Biochemist: The target is indole-3-glycerol-phosphate synthase from Amycolatopsis cihanbeyliensis, an enzyme of tryptophan biosynthesis.

Its sequence is: MSASARNRREQAFPLEKMRLLNHDAPPPRRLDLRGPARISATVTDQDAAAIYVVPSCPVDILDARVETEKPVICWEPAVSEYHVWEARVYGADAVLIGARCALFDELYELIENLGMKPIIEVRNERDALGAVAQRARLVHVQMSRYPAESLAPGTVTIARPGLPADVVLVPRPAP

The starting minibinder, 74 residues long, is: MNVEAVVRAADEEGLTEPELPVYIAAAYNVLDYLISESGDEEELARLRSDKRRVLPVRRRFRRNRRRRERRRRR

Backbone model:
Amino acid sequence: MSASARNRREQAFPLEKMRLLNHDAPPPRRLDLRGPARISATVTDQDAAAIYVVPSCPVDILDARVETEKPVICWEPAVSEYHVWEARVYGADAVLIGARCALFDELYELIENLGMKPIIEVRNERDALGAVAQRARLVHVQMSRYPAESLAPGTVTIARPGLPADVVLVPRPAP
Amino acid sequence: MNVEAVVRAADEEGLTEPELPVYIAAAYNVLDYLISESGDEEELARLRSDKRRVLPVRRRFRRNRRRRERRRRR
């Protein structure tokens, strides 16, 4: 989602209103990702443990939630507290954070406090070293050149087809 | 959150366009959860009815977004 569109949404529905709305919100759907498993961009994928959404706008999260009873993952790294609260309101059960995000500790704790699962985005070796800081239990590994064995033991890995991982990330089929 | 109030506001269009999707999403998720937890058929009937009433309002937002996207190309 674009930063200017996000800023306009936050101006129209500020963080404090978002927090109040979530005060009595129900818990997220339970998400237990253990290997082997699949997470899928296709809402009708019956074999998936969860559905992921790359949102163009926050309504895309709700749209997926309407179409499936499986857990829904907001597949966009959060960069602010507002992102996390907004994703939860629209029905996300899991949210991504970059391994070297400036607000990592704050966002990680917030995601867990809301009952969601944090997924840590690892793009390179520096990210992998950051993820080893024992908070990362569920990691998306993007590149084969930064091997999963650089992560702490017991970390569950998610990767696209063709990479070694505990959980396969299944994209939408090409048209 | 009062689901009936959210549906009424959507029908009356009393909430601003940026606010209404947030309240609809919150209402939908509350209803979805309550349905999953209920064992009472009368309660389930009411909750399912409320959930169906929220869905058409969501479709209105999707339709309006698509119209704005097409018009920006002009």

Where does it sit?

Structural biologist: On a mostly helical site, where target Phe13, Leu21, Leu62, Val66 and Tyr90 offer hydrophobic surface amid charged residues and loops. The binder presents its second and third helices. None of these binders has been made or assayed, so structures and outcomes alike are predictions.

Biochemist: Would you expect R62I to destabilise the complex?

Structural biologist: No, stability likely stays about the same. Binder Arg62, in helix 3, forms a salt bridge with target Asp63, whereas isoleucine finds no lasting contact. The bridge seems dispensable, and the starting design remains the current lead.

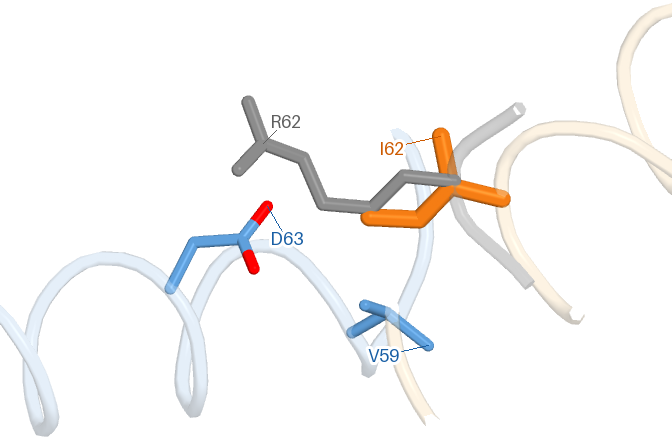
R62I near target Val59 and Asp63, with the old side chain gray, the new one orange and target residues blue. Each close-up shows one of several predicted models, with close polar atoms joined by dashes; only those that persist from model to model count as bonds in the text.

Biochemist: If we introduce A25L/L55W/R58Y, should the binder improve?

Structural biologist: No, expect a steep decline. Binder Ala25, in helix 2, nestles against target Leu62, Val89 and Tyr90, while binder Leu55 and Arg58 meet target Val66 from helix 3. The mutant cannot be placed reliably. Crowding is plausible, but no single substitution can be blamed.

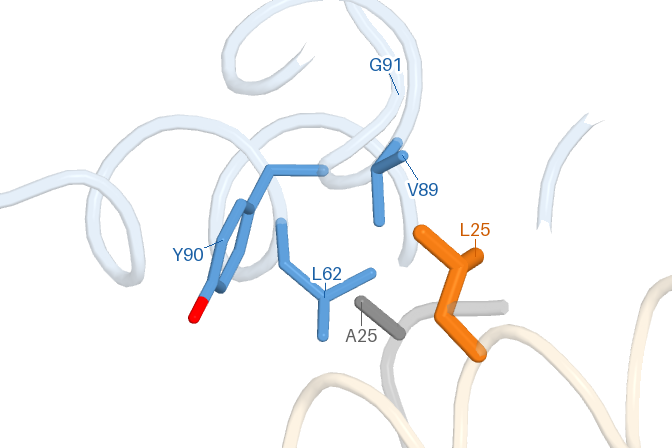
A25L among target Leu62, Val89, Tyr90 and Gly91.

Biochemist: Does E19N/A25E/Y28L help or hurt?

Structural biologist: It is predicted to hurt badly, leaving no trustworthy arrangement. In helix 2, it removes the charge pairing Glu19 with target Lys17, puts a carboxylate in Ala25's hydrophobic niche, and takes Tyr28's ring off target Leu62 and Val66. Any of these could contribute.

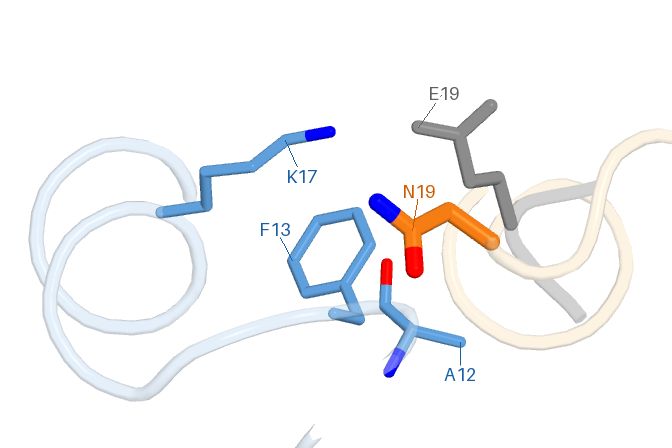
E19N, overlaid on the earlier design's pose, near target Ala12, Phe13 and Lys17.

Biochemist: Does A25F alone retain, exceed or fall short of the current lead's binding?

Structural biologist: It falls far short in the prediction, with no convincing fit. Alanine's methyl already reaches target Leu62, Val89 and Tyr90, so I infer that a phenyl ring has no room.

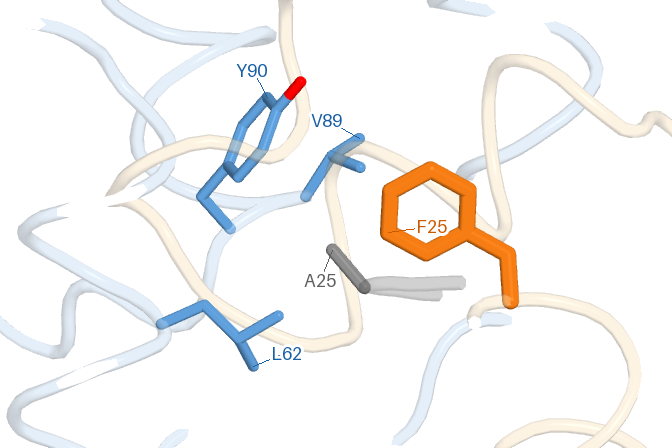
A25F, overlaid on the earlier design's pose, with target Leu62, Val89 and Tyr90.

Biochemist: Would N29F destabilise the complex?

Structural biologist: Yes, likely severely. Binder Asn29, in helix 2, hydrogen-bonds to target Arg65 and the backbone of target Val89. Phenylalanine is bulkier and can make neither bond, which may explain why the mutant's placement becomes uncertain.

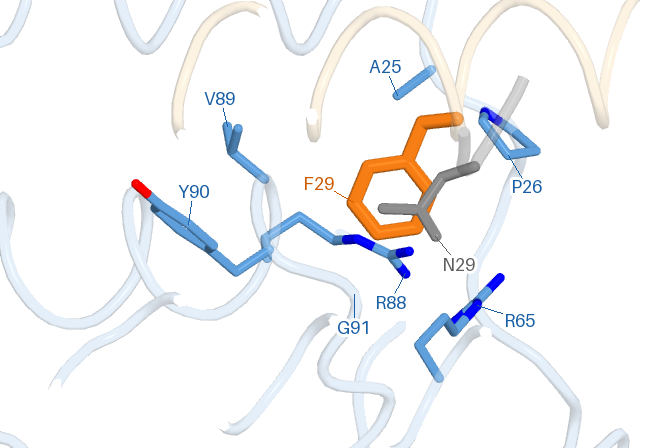
N29F near target Pro26, Arg65, Arg88 and Val89.

Biochemist: Should we expect improvement from P21Y/A25Y?

Structural biologist: No, expect a large decline, with no dependable binding geometry. Binder Pro21 and Ala25 both lie against target Tyr90 in the current lead. Given A25F, a ring at position 25 could suffice to explain this, leaving P21Y's effect unknown.

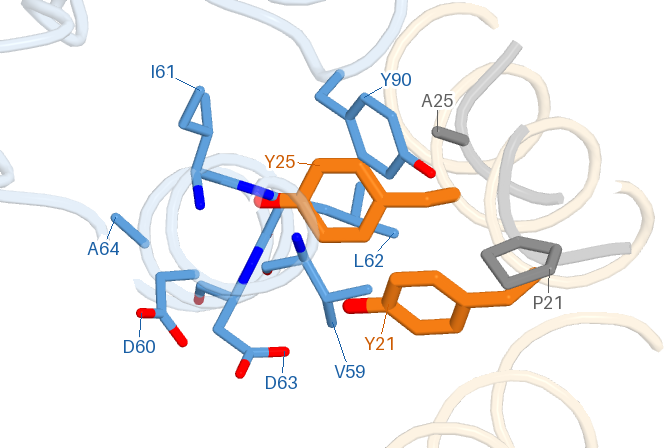
P21Y/A25Y, overlaid on the earlier design's pose, near target Val59, Leu62 and Tyr90.

Biochemist: Does R58Y by itself help or hurt?

Structural biologist: It helps predicted binding and becomes the current lead. Like arginine, tyrosine rests on target Leu62 and Val66, but it meets target Asp63 with a hydrogen bond instead of a salt bridge. A ring probably suits that hydrophobic patch better, even though binder Asp32 loses its bridge to target Arg65. The earlier A25L/L55W/R58Y decline now points toward its other substitutions.

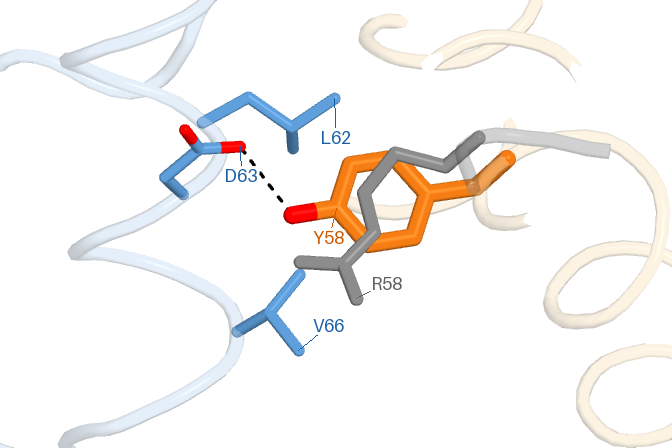
R58Y with target Leu62, Asp63 and Val66.

Biochemist: How does P18Y compare with the current lead?

Structural biologist: It exceeds it in predicted binding and is kept. Binder Pro18, early in helix 2, touches only target Ala12. Tyrosine also reaches target Arg8 and Arg9, hydrogen-bonding to Arg8, and binder Pro21 gains contact with target Val59. The wider coverage is a likely reason.

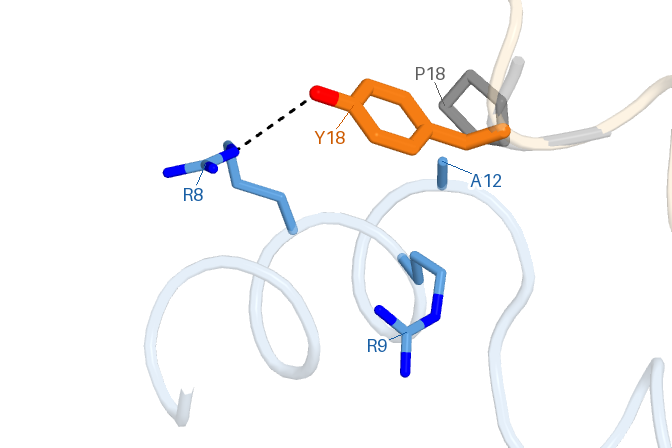
P18Y beside target Arg8, Arg9 and Ala12.

Biochemist: Would you expect A25G to destabilise the complex?

Structural biologist: Yes, it is likely destabilised. Alanine sits against target Leu62 and Tyr90, whereas glycine only grazes Leu62 and Val89. Binder Tyr28 also loses target Leu62, among other shifts. The methyl apparently fills a small space, and glycine may also loosen the helix.

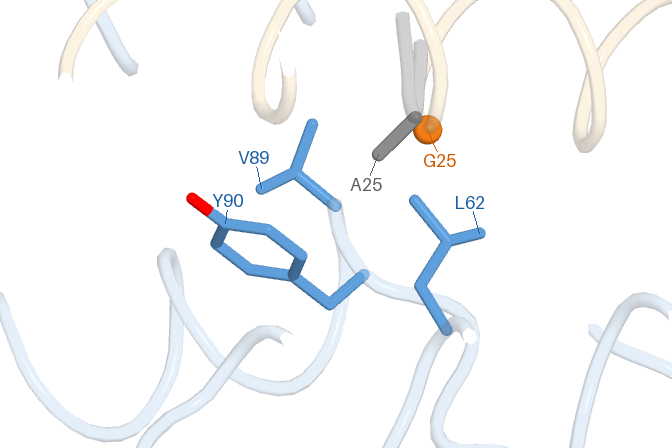
A25G with target Leu62, Val89 and Tyr90.

Biochemist: If we introduce V30M/D32H, should the binder improve?

Structural biologist: Yes, improvement is expected, and both helix 2 substitutions carry forward. Methionine keeps valine's contact with target Pro26. Binder Asp32 bridges to target Arg29 and Arg65 in this comparison, but lies near the negative target Glu69. Histidine trades those bridges for a hydrogen bond to Glu69. Relieved repulsion may matter, though neither substitution is isolated.

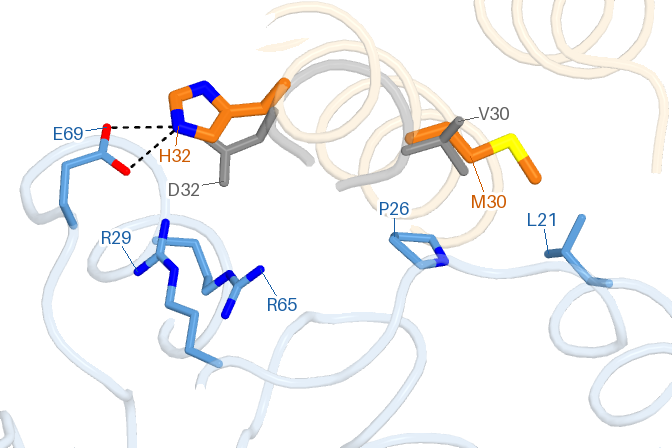
V30M/D32H near target Pro26, Arg29, Arg65 and Glu69.

Biochemist: Does Y18F help or hurt?

Structural biologist: Neither, by the prediction, so binder Tyr18 stays. Phenylalanine loses target Arg8 but still covers Arg9 and Ala12, suggesting that the ring matters more than the hydroxyl.

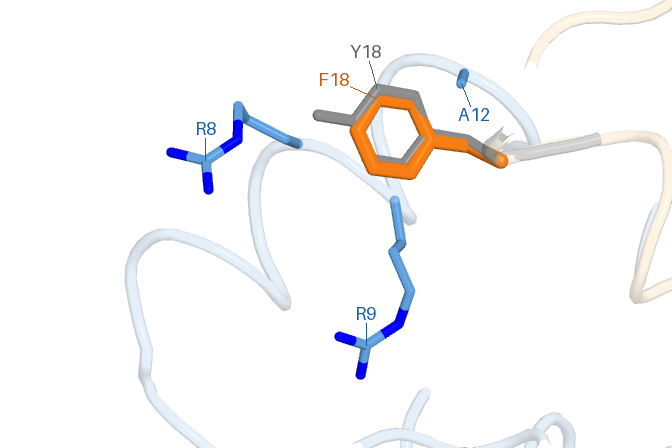
Y18F beside target Arg8, Arg9 and Ala12.

Biochemist: Does Y58K retain, exceed or fall short of the current lead's binding?

Structural biologist: It is predicted to fall short. Lysine keeps target Leu62 and forms a salt bridge with Asp63, but gives up Val66, which binder Leu55 picks up. As with arginine, charge pairing seems to be worth less here than aromatic packing.

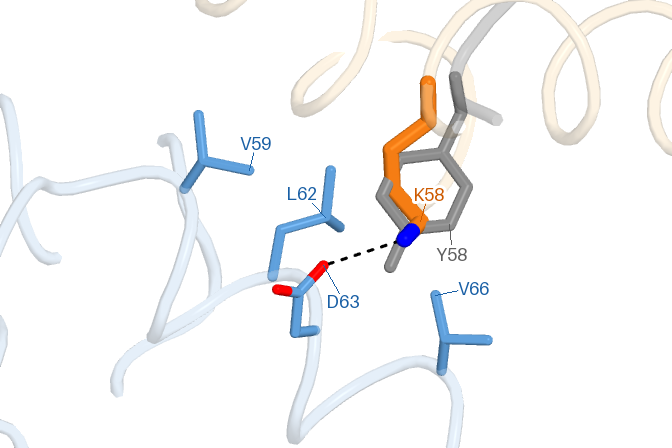
Y58K with target Val59, Leu62, Asp63 and Val66.

Biochemist: Would A25W/Y28V/M30Y destabilise the complex?

Structural biologist: Yes, likely by a lot. The substitutions alter side chains facing target Leu62, Tyr90, Val66 and Pro26, and no credible arrangement emerges to show new contacts. Bulk at binder position 25 is again my suspect, without clearing the other two.

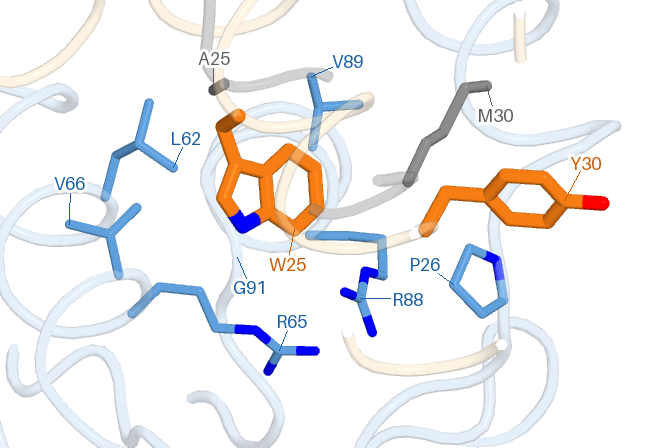
A25W/M30Y near target Pro26, Leu62, Arg65 and Val89.

Biochemist: Should Y18Q/P21Y/Y33H improve the binder?

Structural biologist: No, expect a decline. Binder Gln18 loses target Arg8 but hydrogen-bonds to target Tyr82, Glu86 and Tyr90. Binder Tyr21 adds target Val59, and binder His33 keeps target Pro26 and Pro27. Meanwhile, binder Val22 loses its backbone bond to target Tyr90, and binder Phe61 leaves target Val59. These mixed changes do not clearly explain the result.

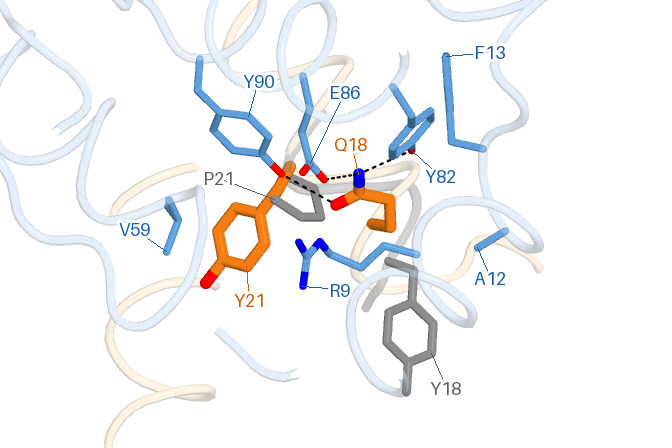
Y18Q/P21Y near target Arg9, Val59, Tyr82, Glu86 and Tyr90.

Biochemist: Does P21S/V22T/Y33W help or hurt?

Structural biologist: It helps in the prediction, and all three are kept. In helix 2, Ser21 and Thr22 each add a hydrogen bond to target Tyr90. Threonine, shaped like valine, still meets target Phe13 and Met18, while binder Trp33 lays a larger ring on target Pro26 and Pro27. The binder's N-terminal region gains contacts with target Leu20, Leu21 and Asp24, although binder Tyr18 leaves target Arg8 and Ala12. The credit cannot be divided.

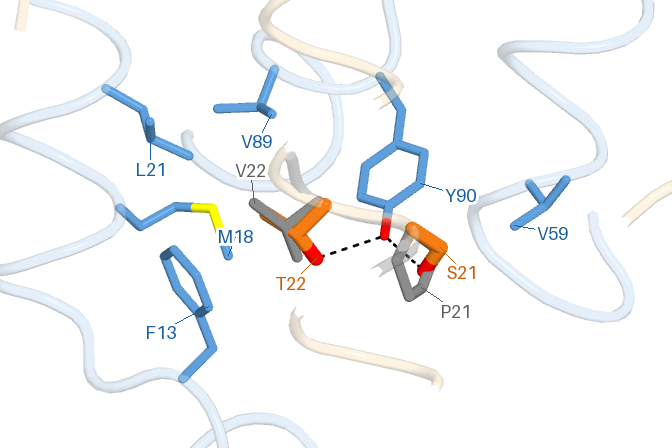
P21S/V22T with target Phe13, Met18, Val89 and Tyr90.

Biochemist: Which design comes out best overall?

Structural biologist: That mutant, carrying P18Y/P21S/V22T/V30M/D32H/Y33W/R58Y. It is predicted to bind far better than the start, with a confidently modelled interface.

Its sequence is: MNVEAVVRAADEEGLTEYELSTYIAAAYNMLHWLISESGDEEELARLRSDKRRVLPVYRRFRRNRRRRERRRRR

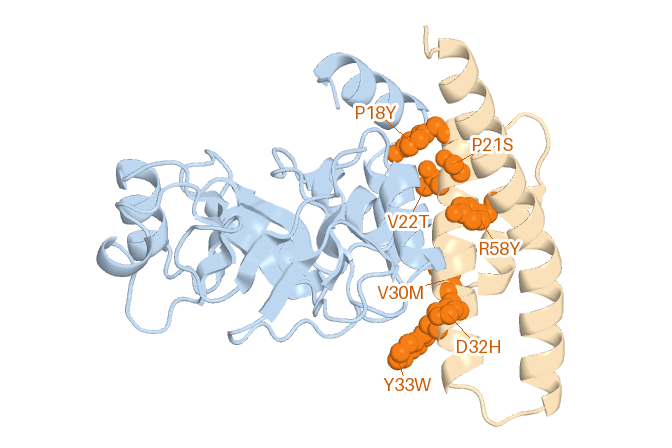
The final complex, with the target pale blue, the binder pale orange and side chains that differ from the start as orange spheres.

Biochemist: What does this target want from a binder?

Structural biologist: The predictions favor a closely seated helix 2, with small Ala25 against target Leu62 and Tyr90, and polar Asn29 bonding to target Arg65 and the Val89 backbone. They favor aromatic rings at binder position 18, beside target Arg9, and position 58, over target Leu62 and Val66. Supported only as groups are binder Met30 with His32, and small hydroxyl side chains at 21 and 22 with Trp33. They argue against enlarging or removing the methyl at 25, putting phenylalanine at 29, or trading the ring at 58 for a salt bridge.